Minibinder variants against thioredoxin

The target was thioredoxin: MSDAKTSATITVTDQTFADQVLISDKPVLVDFWATWCGPCKMVAPVLEEIAATHGDKITIAKLDADANPETSKHYGILSLPTMVLFQGGKETKRIVGAKGKAALLRELEGVI

The starting minibinder, which served as the first reference, was: DIDDEFLADVEELAQLILRFRRQGSLRALRQARALIQRMKRKYNRAKARGLDLKYNFMELIQRLAARLERFYRAYRRAQ

Predicted starting complex, target first:
């Protein structure tokens, strides 16, 4: 019997970004997405899979760029999806565009 | 852009809080506390001038300040 599923990713906003992303002891990969973004939908299940299997090494956060324009503007998010890796309160890597799981895992090599 | 300036300050504050947490640097603690006060003053001046701040940065500043002080209390207990 299956129990109700829960997402392994966290949702962050302009108001929670510093606390959940910048002051994190783990690396945080932030997925900037929007509801109108078709390729974002293709990335979402891959990110859930990575969060479920590598959650002890990395936090996967999702930020709706339309609802949270200030963080998106500050980091210069020009296209969606864009995934930004934060370590020690600083951006250390930026992955632009939809990627498959193997490609994302290669980008995260050395982190996870 | 005034919202962008606040976000840059938040980024700097987060880095100082992490430095204090990880290293016990009392210099970082002093710098974080000073930055918090500067951010509060900047926020109050912006509101007094009627500038349209898109987010409640005071709430964010207060949350980060509270987190810093929790780390300080833990630091004191470990000494």
């Amino acid at each position: 019997m299956s129990d109700a599923k829960t997402s392994a990713t966290i949702t962050v906003t302009d108001q929670t970004f510093a606390d959940q992303v910048l002051i994190s002891d783990k690396p945080v990969l932030v997925d900037f997405w929007a509801t109108w973004c078709g390729p974002c939908k293709m990335v979402a299940p891959v990110l859930e899979e990575i969060a479920a299997t590598h959650g002890d090494k990395i936090t996967i956060a999702k930020l709706d760029a339309d609802a949270n324009p200030e963080t998106s503007k500050h980091y210069g998010i020009l296209s969606l999806p864009t995934m930004v890796l934060f370590q020690g309160g600083k951006e250390t890597k930026r992955i632009v565009g939809a990627k498959g799981k193997a490609a994302l895992l290669r980008e995260l090599e050395g982190v996870i | 852009d005034i919202d962008d300036e606040f976000l840059a300050d938040v980024e700097e504050l987060a880095q100082l809080i992490l430095r204090f947490r990880r290293q016990g640097s009392l210099r970082a603690l002093r710098q974080a506390r000073a930055l918090i006060q500067r951010m509060k003053r900047k926020y109050n001046r912006a509101k007094a001038r009627g500038l349209d701040l898109k987010y409640n940065f005071m709430e964010l500043i207060q949350r980060l300040a509270a987190r810093l002080e929790r780390f300080y209390r833990a630091y004191r207990r470990a000494q």

All structures and changes in binding described here were predicted by computation, and none was observed in an experiment.

The first mutant had asparagine in place of the binder's Gln15, a helix 1 residue that hydrogen-bonded to the backbone of target Gly89 and lay against target Lys90. With this swap, the binder's predicted hold on the target loosened. The mutant could not be placed reliably on the target. Asparagine is one carbon shorter, so its amide may have fallen short of the backbone.

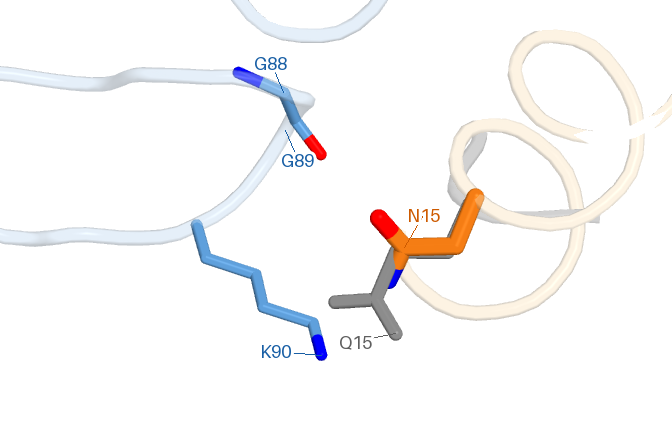
Asparagine (orange) in place of binder Gln15 (gray), with target Gly88, Gly89 and Lys90 in blue. The close-ups each come from a single predicted structure, whose polar contacts are dashed; the description keeps to bonds found in a majority of the models.

In helix 3, tyrosine went in place of Leu64, which rested on the target's Ala18 and Ile23. Modeling suggested that the binder lost much of its affinity. No dependable bound arrangement emerged, perhaps because a large ring with a polar tip fitted poorly where leucine had met these small and medium-sized nonpolar side chains.

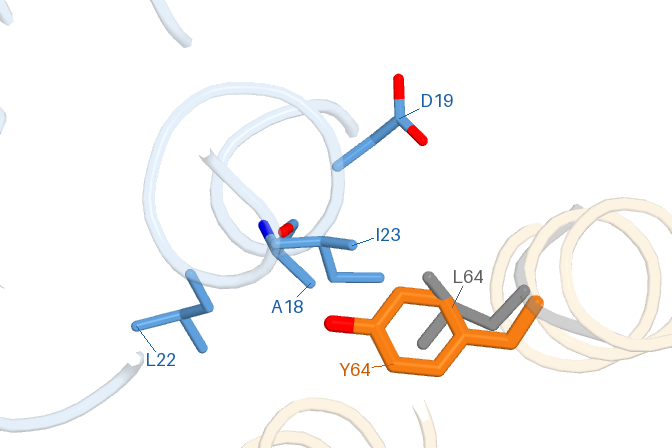
Tyrosine in place of binder Leu64, overlaid on the earlier pose, with target Ala18, Asp19, Leu22 and Ile23.

The next mutant carried proline in place of Arg63, which reached from helix 3 to hydrogen-bond with the backbone of target Gln15. The predicted change in binding was a large decrease, and the binder's position became uncertain. Proline cannot donate that hydrogen bond and tends to disrupt helices, so it may also have disturbed neighboring binder residues such as Leu64.

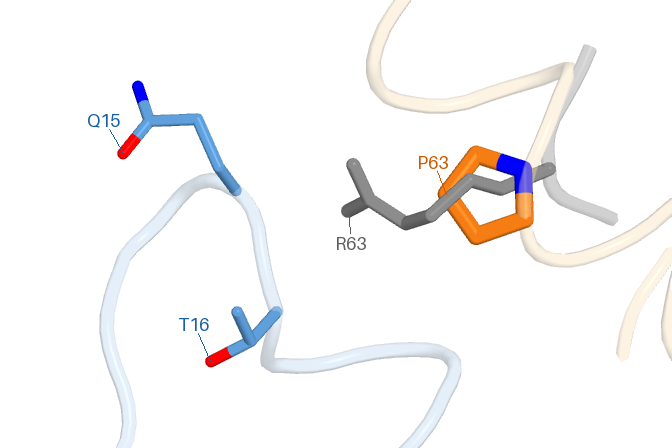
Proline in place of binder Arg63, with target Gln15 and Thr16.

Histidine was tried in place of Ala8, a helix 1 residue that only grazed target His74. The swap left predicted affinity about where it was and was not kept. The new ring did settle against target His74, but that added contact apparently brought little net benefit.

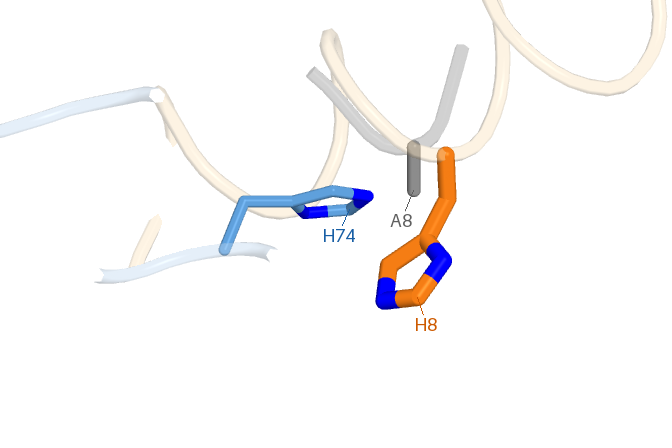
Histidine in place of binder Ala8, with target His74.

Further along helix 1, isoleucine went in place of Ala14, which sat against the target's Leu22 and Ile23. In terms of predicted binding, this was a long step backward from the reference. There was no trustworthy model of the complex. Although isoleucine suits nonpolar neighbors chemically, its branched side chain probably needed more room than this close approach allowed.

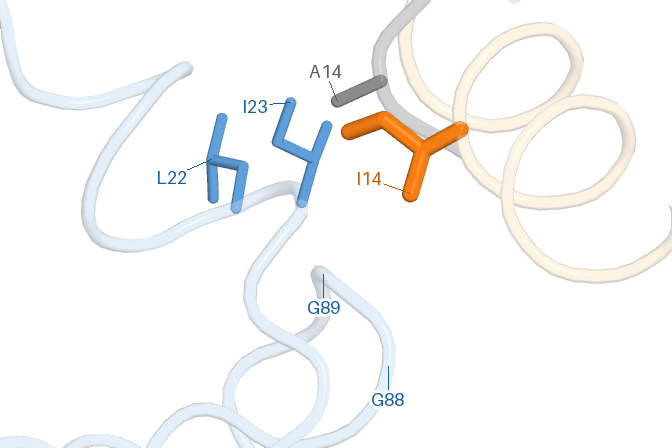
Isoleucine in place of binder Ala14, with target Leu22, Ile23, Gly88 and Gly89.

Another helix 1 mutant had glutamate in place of Leu18, which touched the target's Ile23 and Gly88. Basically, the swap pushed predicted binding downward. Its contacts could not be established, but a charged group would be costly to bury against target Ile23, and nearby target Asp25 might have repelled it.

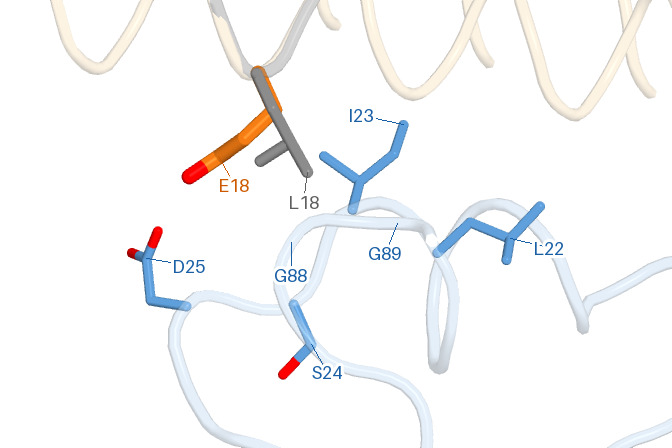
Glutamate in place of binder Leu18, overlaid on the earlier pose, with target Ile23, Asp25 and Gly88.

Tyrosine was then put in place of the same Leu18, again replacing the side chain that met target Ile23 and Gly88. With tyrosine there, the modeled grip on the target was weaker than that of the reference. The binder had no well-defined placement, possibly because the long, flat side chain could not occupy the space that leucine had filled.

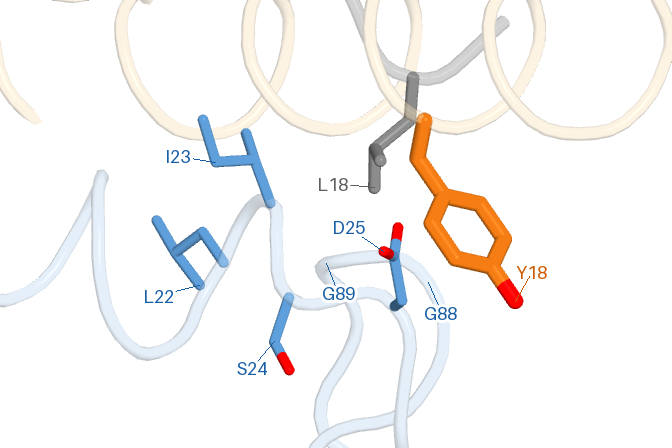
Tyrosine in place of binder Leu18, with target Ile23, Asp25 and Gly88.

Phenylalanine in place of Leu18 offered a wholly nonpolar ring where leucine had contacted target Ile23 and Gly88. Modeling suggested a large loss of affinity, and no reliable complex was obtained. Since both aromatic residues fared poorly, nonpolar character alone seemed insufficient, and the size and shape of leucine probably mattered. Why phenylalanine cost more than tyrosine was unclear.

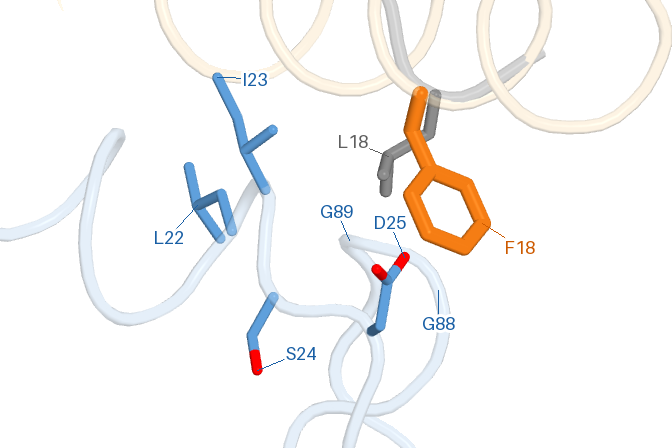
Phenylalanine in place of binder Leu18, overlaid on the earlier pose, with target Ile23, Asp25 and Gly88.

One position earlier in helix 1, leucine went in place of Ile17, which leaned on target Ile23. The computed change in binding was negligible, and the starting design remained the reference. Leucine made no lasting contact with the target, which suggested that this particular touch on target Ile23 contributed little.

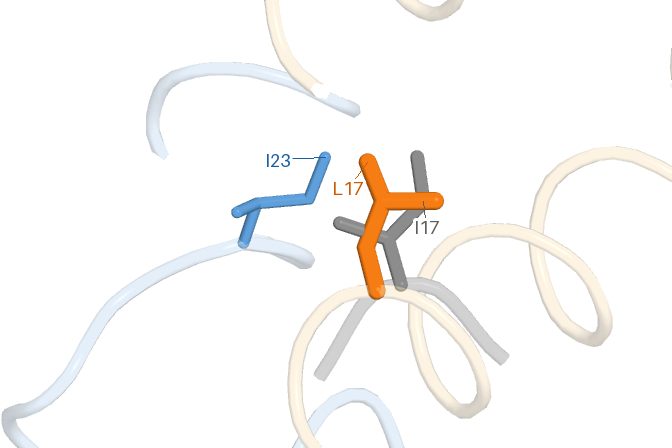
Leucine in place of binder Ile17, with target Ile23.

Near the start of helix 1, tryptophan was put in place of Leu7, which lay against the target's Glu70 and His74. The swap greatly boosted predicted affinity, and this mutant became the reference. Tryptophan contacted target His74 and Phe17, while the binder's Gln15 gained a hydrogen bond to the backbone of target Gly88. The broad indole ring probably covered this partly aromatic patch more fully than leucine could.

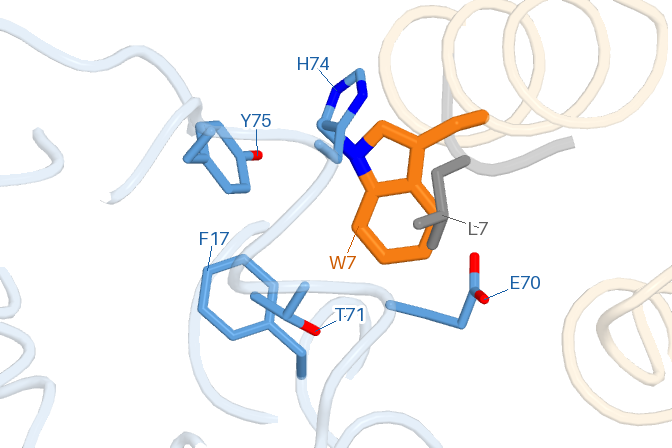
Tryptophan in place of binder Leu7, with target Phe17, Glu70, Thr71, His74 and Tyr75.

With Trp7 retained, methionine went in place of Glu11 in helix 1. The glutamate had hydrogen-bonded to target His74 and Tyr75 and also rested against that histidine. For predicted binding, this was a major setback relative to the reference. Methionine touched target Leu22 instead, and the binder shifted. Its Trp7 left target His74 and met target Asp14, its Leu18 exchanged target Gly88 for Leu22, its Tyr55 picked up contact with target Gln15, and its own Gln15 lost the bond to target Gly88. The hydrogen bonds of the glutamate had likely helped to keep the helix in register.

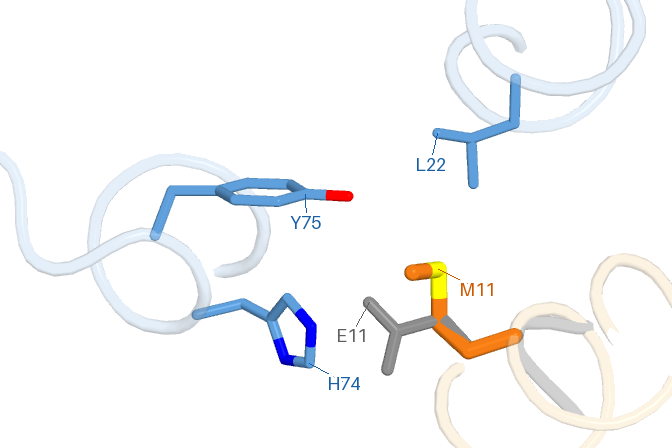
Methionine in place of binder Glu11, with the old binder overlaid on the new pose beside target Leu22, His74 and Tyr75.

In helix 3, lysine was tried in place of Glu59, which only brushed target Gln15. Basically, reversing the charge moved predicted binding neither up nor down, and the swap was dropped. Lysine made the same glancing contact, so charge here seemed unimportant. Binder Tyr55 gained contact with target Gln15 and binder Arg63 formed a salt bridge with target Asp19, without evident benefit overall.

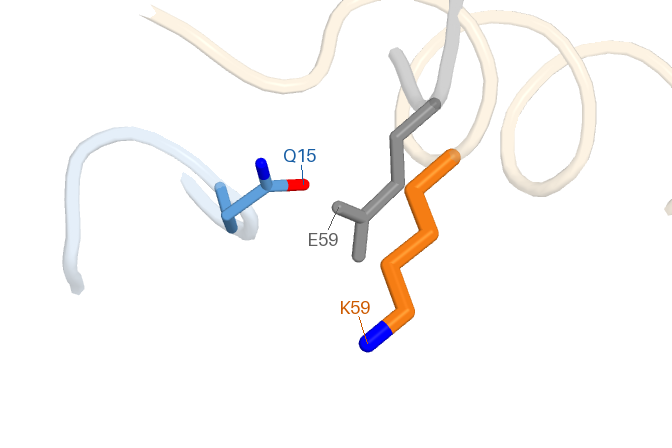
Lysine in place of binder Glu59, with target Gln15.

The next mutant had methionine in place of Tyr55, a binder loop residue that hydrogen-bonded to the backbone of target Asp14 and Gln15 and lay against target Asp14 and Glu70. With this swap, the predicted hold tightened greatly, and the design with Trp7 and Met55 became the reference. Methionine still touched target Asp14 and Glu70 but made neither hydrogen bond. Binder Leu60 now reached target Ala18, and binder Arg67 bonded to the backbone of target Asp19. A slimmer side chain may have let helix 3 seat better.

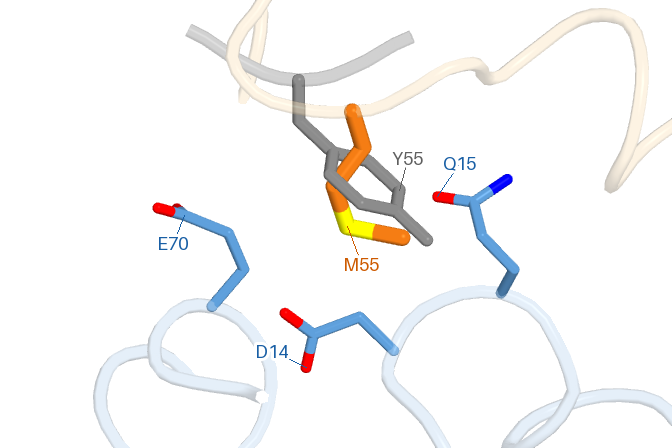
Methionine in place of binder Tyr55, with target Asp14, Gln15 and Glu70.

Back in helix 1, glutamate went in place of Trp7, which in this reference rested on target Thr71 and His74. Modeling suggested that affinity fell sharply. The glutamate lay near the like charge of target Glu70, binder Glu11 lost its hydrogen bond to target Tyr75, and binder Leu60 parted from target Ala18. Repulsion and the loss of the broad ring probably both contributed.

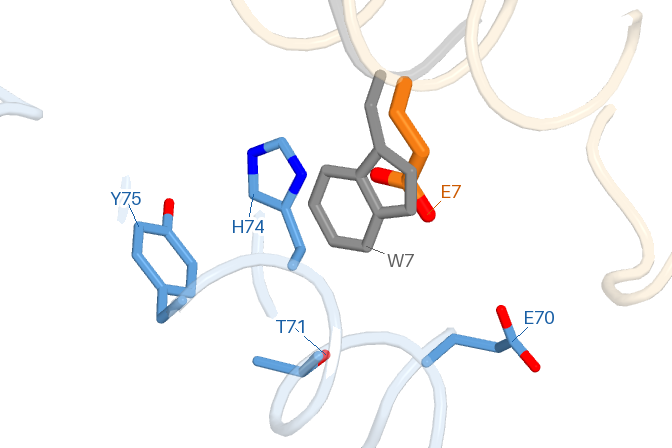
Glutamate in place of binder Trp7, with target Glu70, Thr71, His74 and Tyr75.

Valine was put in place of Leu60, the helix 3 residue that touched target Ala18. The swap raised predicted affinity, and Val60 joined Trp7 and Met55 in the reference. Valine lay against target Gln15, as did binder Glu59. Binder Arg63 gained packing against target Thr16 and Asp19, while binder Arg67 gave up its packing against that aspartate. The shorter side chain may have allowed this stretch of helix to fit more closely.

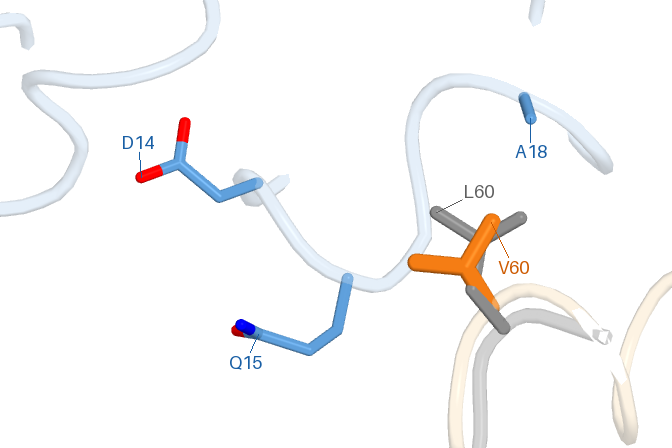
Valine in place of binder Leu60, with target Asp14, Gln15 and Ala18.

Toward the end of helix 3, glutamate went in place of Ala74, which had no persistent contact with the target. In terms of predicted binding, this was neither a gain nor a loss, and the reference stood. Glutamate likewise found no regular partner, presumably because the position lay outside the interface.

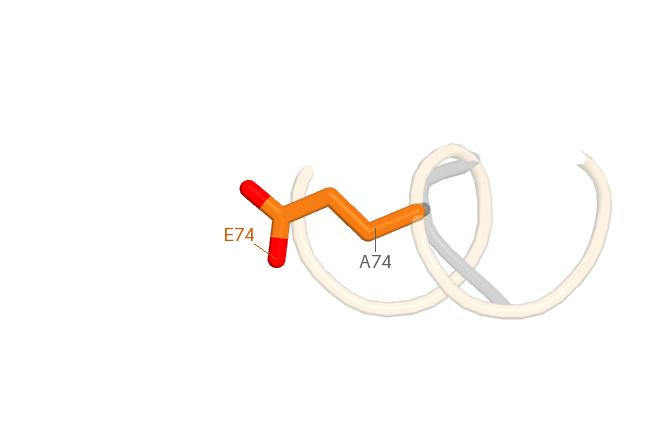
Glutamate in place of binder Ala74, with no target residue near enough to be shown.

In the binder's loop, isoleucine was tried in place of Met55, which contacted target Asp14 and Glu70. Basically, predicted binding stayed level, and methionine was retained. Isoleucine touched the same residues, suggesting that the position suited a medium-sized nonpolar side chain and had no special need for sulfur.

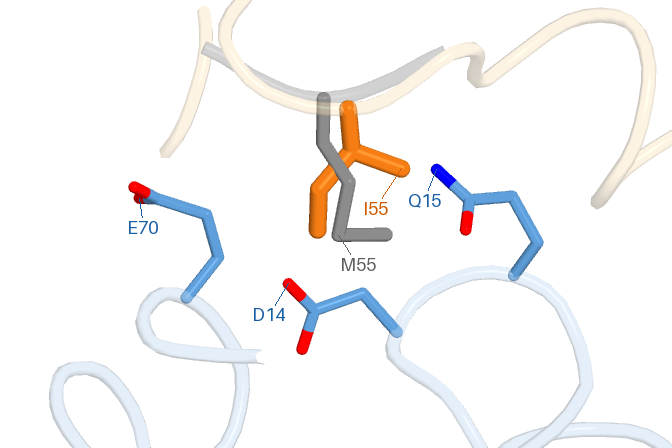
Isoleucine in place of binder Met55, with target Asp14, Gln15 and Glu70.

Glutamate was put in place of Ala14 in helix 1, where the alanine sat against target Leu22. With this swap, the binder's predicted hold loosened considerably. Glutamate touched target Leu22 and Ile23, but binder Glu11 lost its hydrogen bond to target Tyr75, binder Gln15 its contact with target Lys90, and binder Arg21 its bond to the backbone of target Ile23. As with isoleucine here, extra bulk probably wedged the helix away, this time also setting a charge against nonpolar residues.

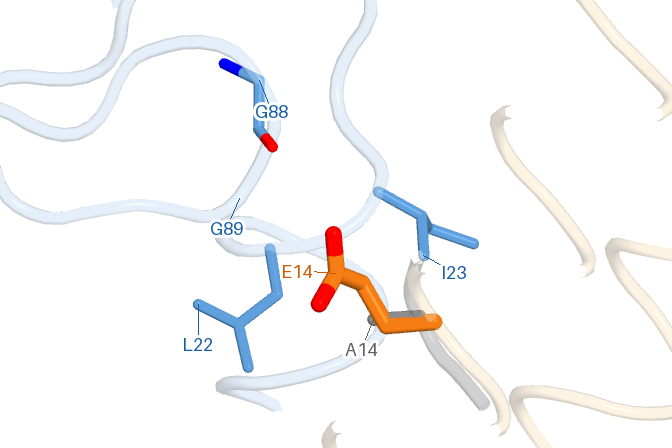
Glutamate in place of binder Ala14, with target Leu22, Ile23, Gly88 and Gly89.

The best design overall had tryptophan in place of Leu7, methionine in place of Tyr55 and valine in place of Leu60. It was predicted to bind far better than the starting design, and its interface was modeled with confidence.

Its sequence was: DIDDEFWADVEELAQLILRFRRQGSLRALRQARALIQRMKRKYNRAKARGLDLKMNFMEVIQRLAARLERFYRAYRRAQ

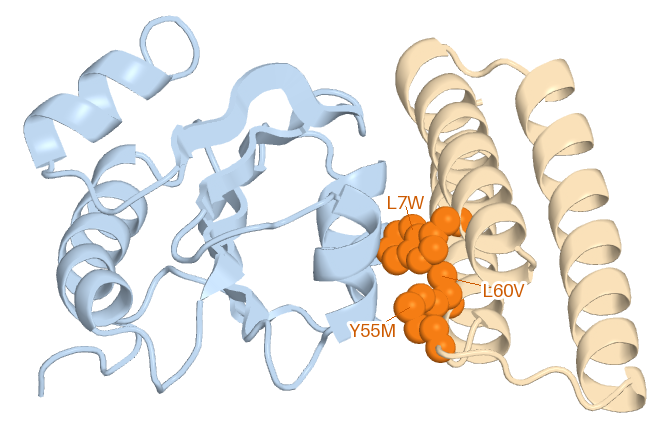
The whole final complex, with the target in pale blue, the binder in pale orange and the side chains that differ from the start as orange spheres.

Taken together, the predictions favored a binder that met the target's Leu22 and Ile23 with closely fitted nonpolar side chains: a small alanine at binder position 14 and leucines at 18 and 64. Around target His74, they favored a broad tryptophan ring at binder position 7 and a hydrogen-bonding glutamate at 11. Near target Asp14 and Gln15, they preferred methionine or isoleucine over tyrosine at binder position 55, and valine over leucine at 60. Glutamine at binder position 15 reached the target's backbone, and binder Arg21, Arg63 and Arg67 formed salt bridges with target Asp25 or Asp19, although no swap isolated the worth of those charges.

On the binder, the predictions disfavored bulk at position 14, aromatic rings at 18 and 64, negative charge at 7 and 18, a nonpolar replacement at 11, a shorter amide at 15 and proline at 63. Binder positions 8, 17, 59 and 74 each tolerated the one swap tried there with little change in predicted binding.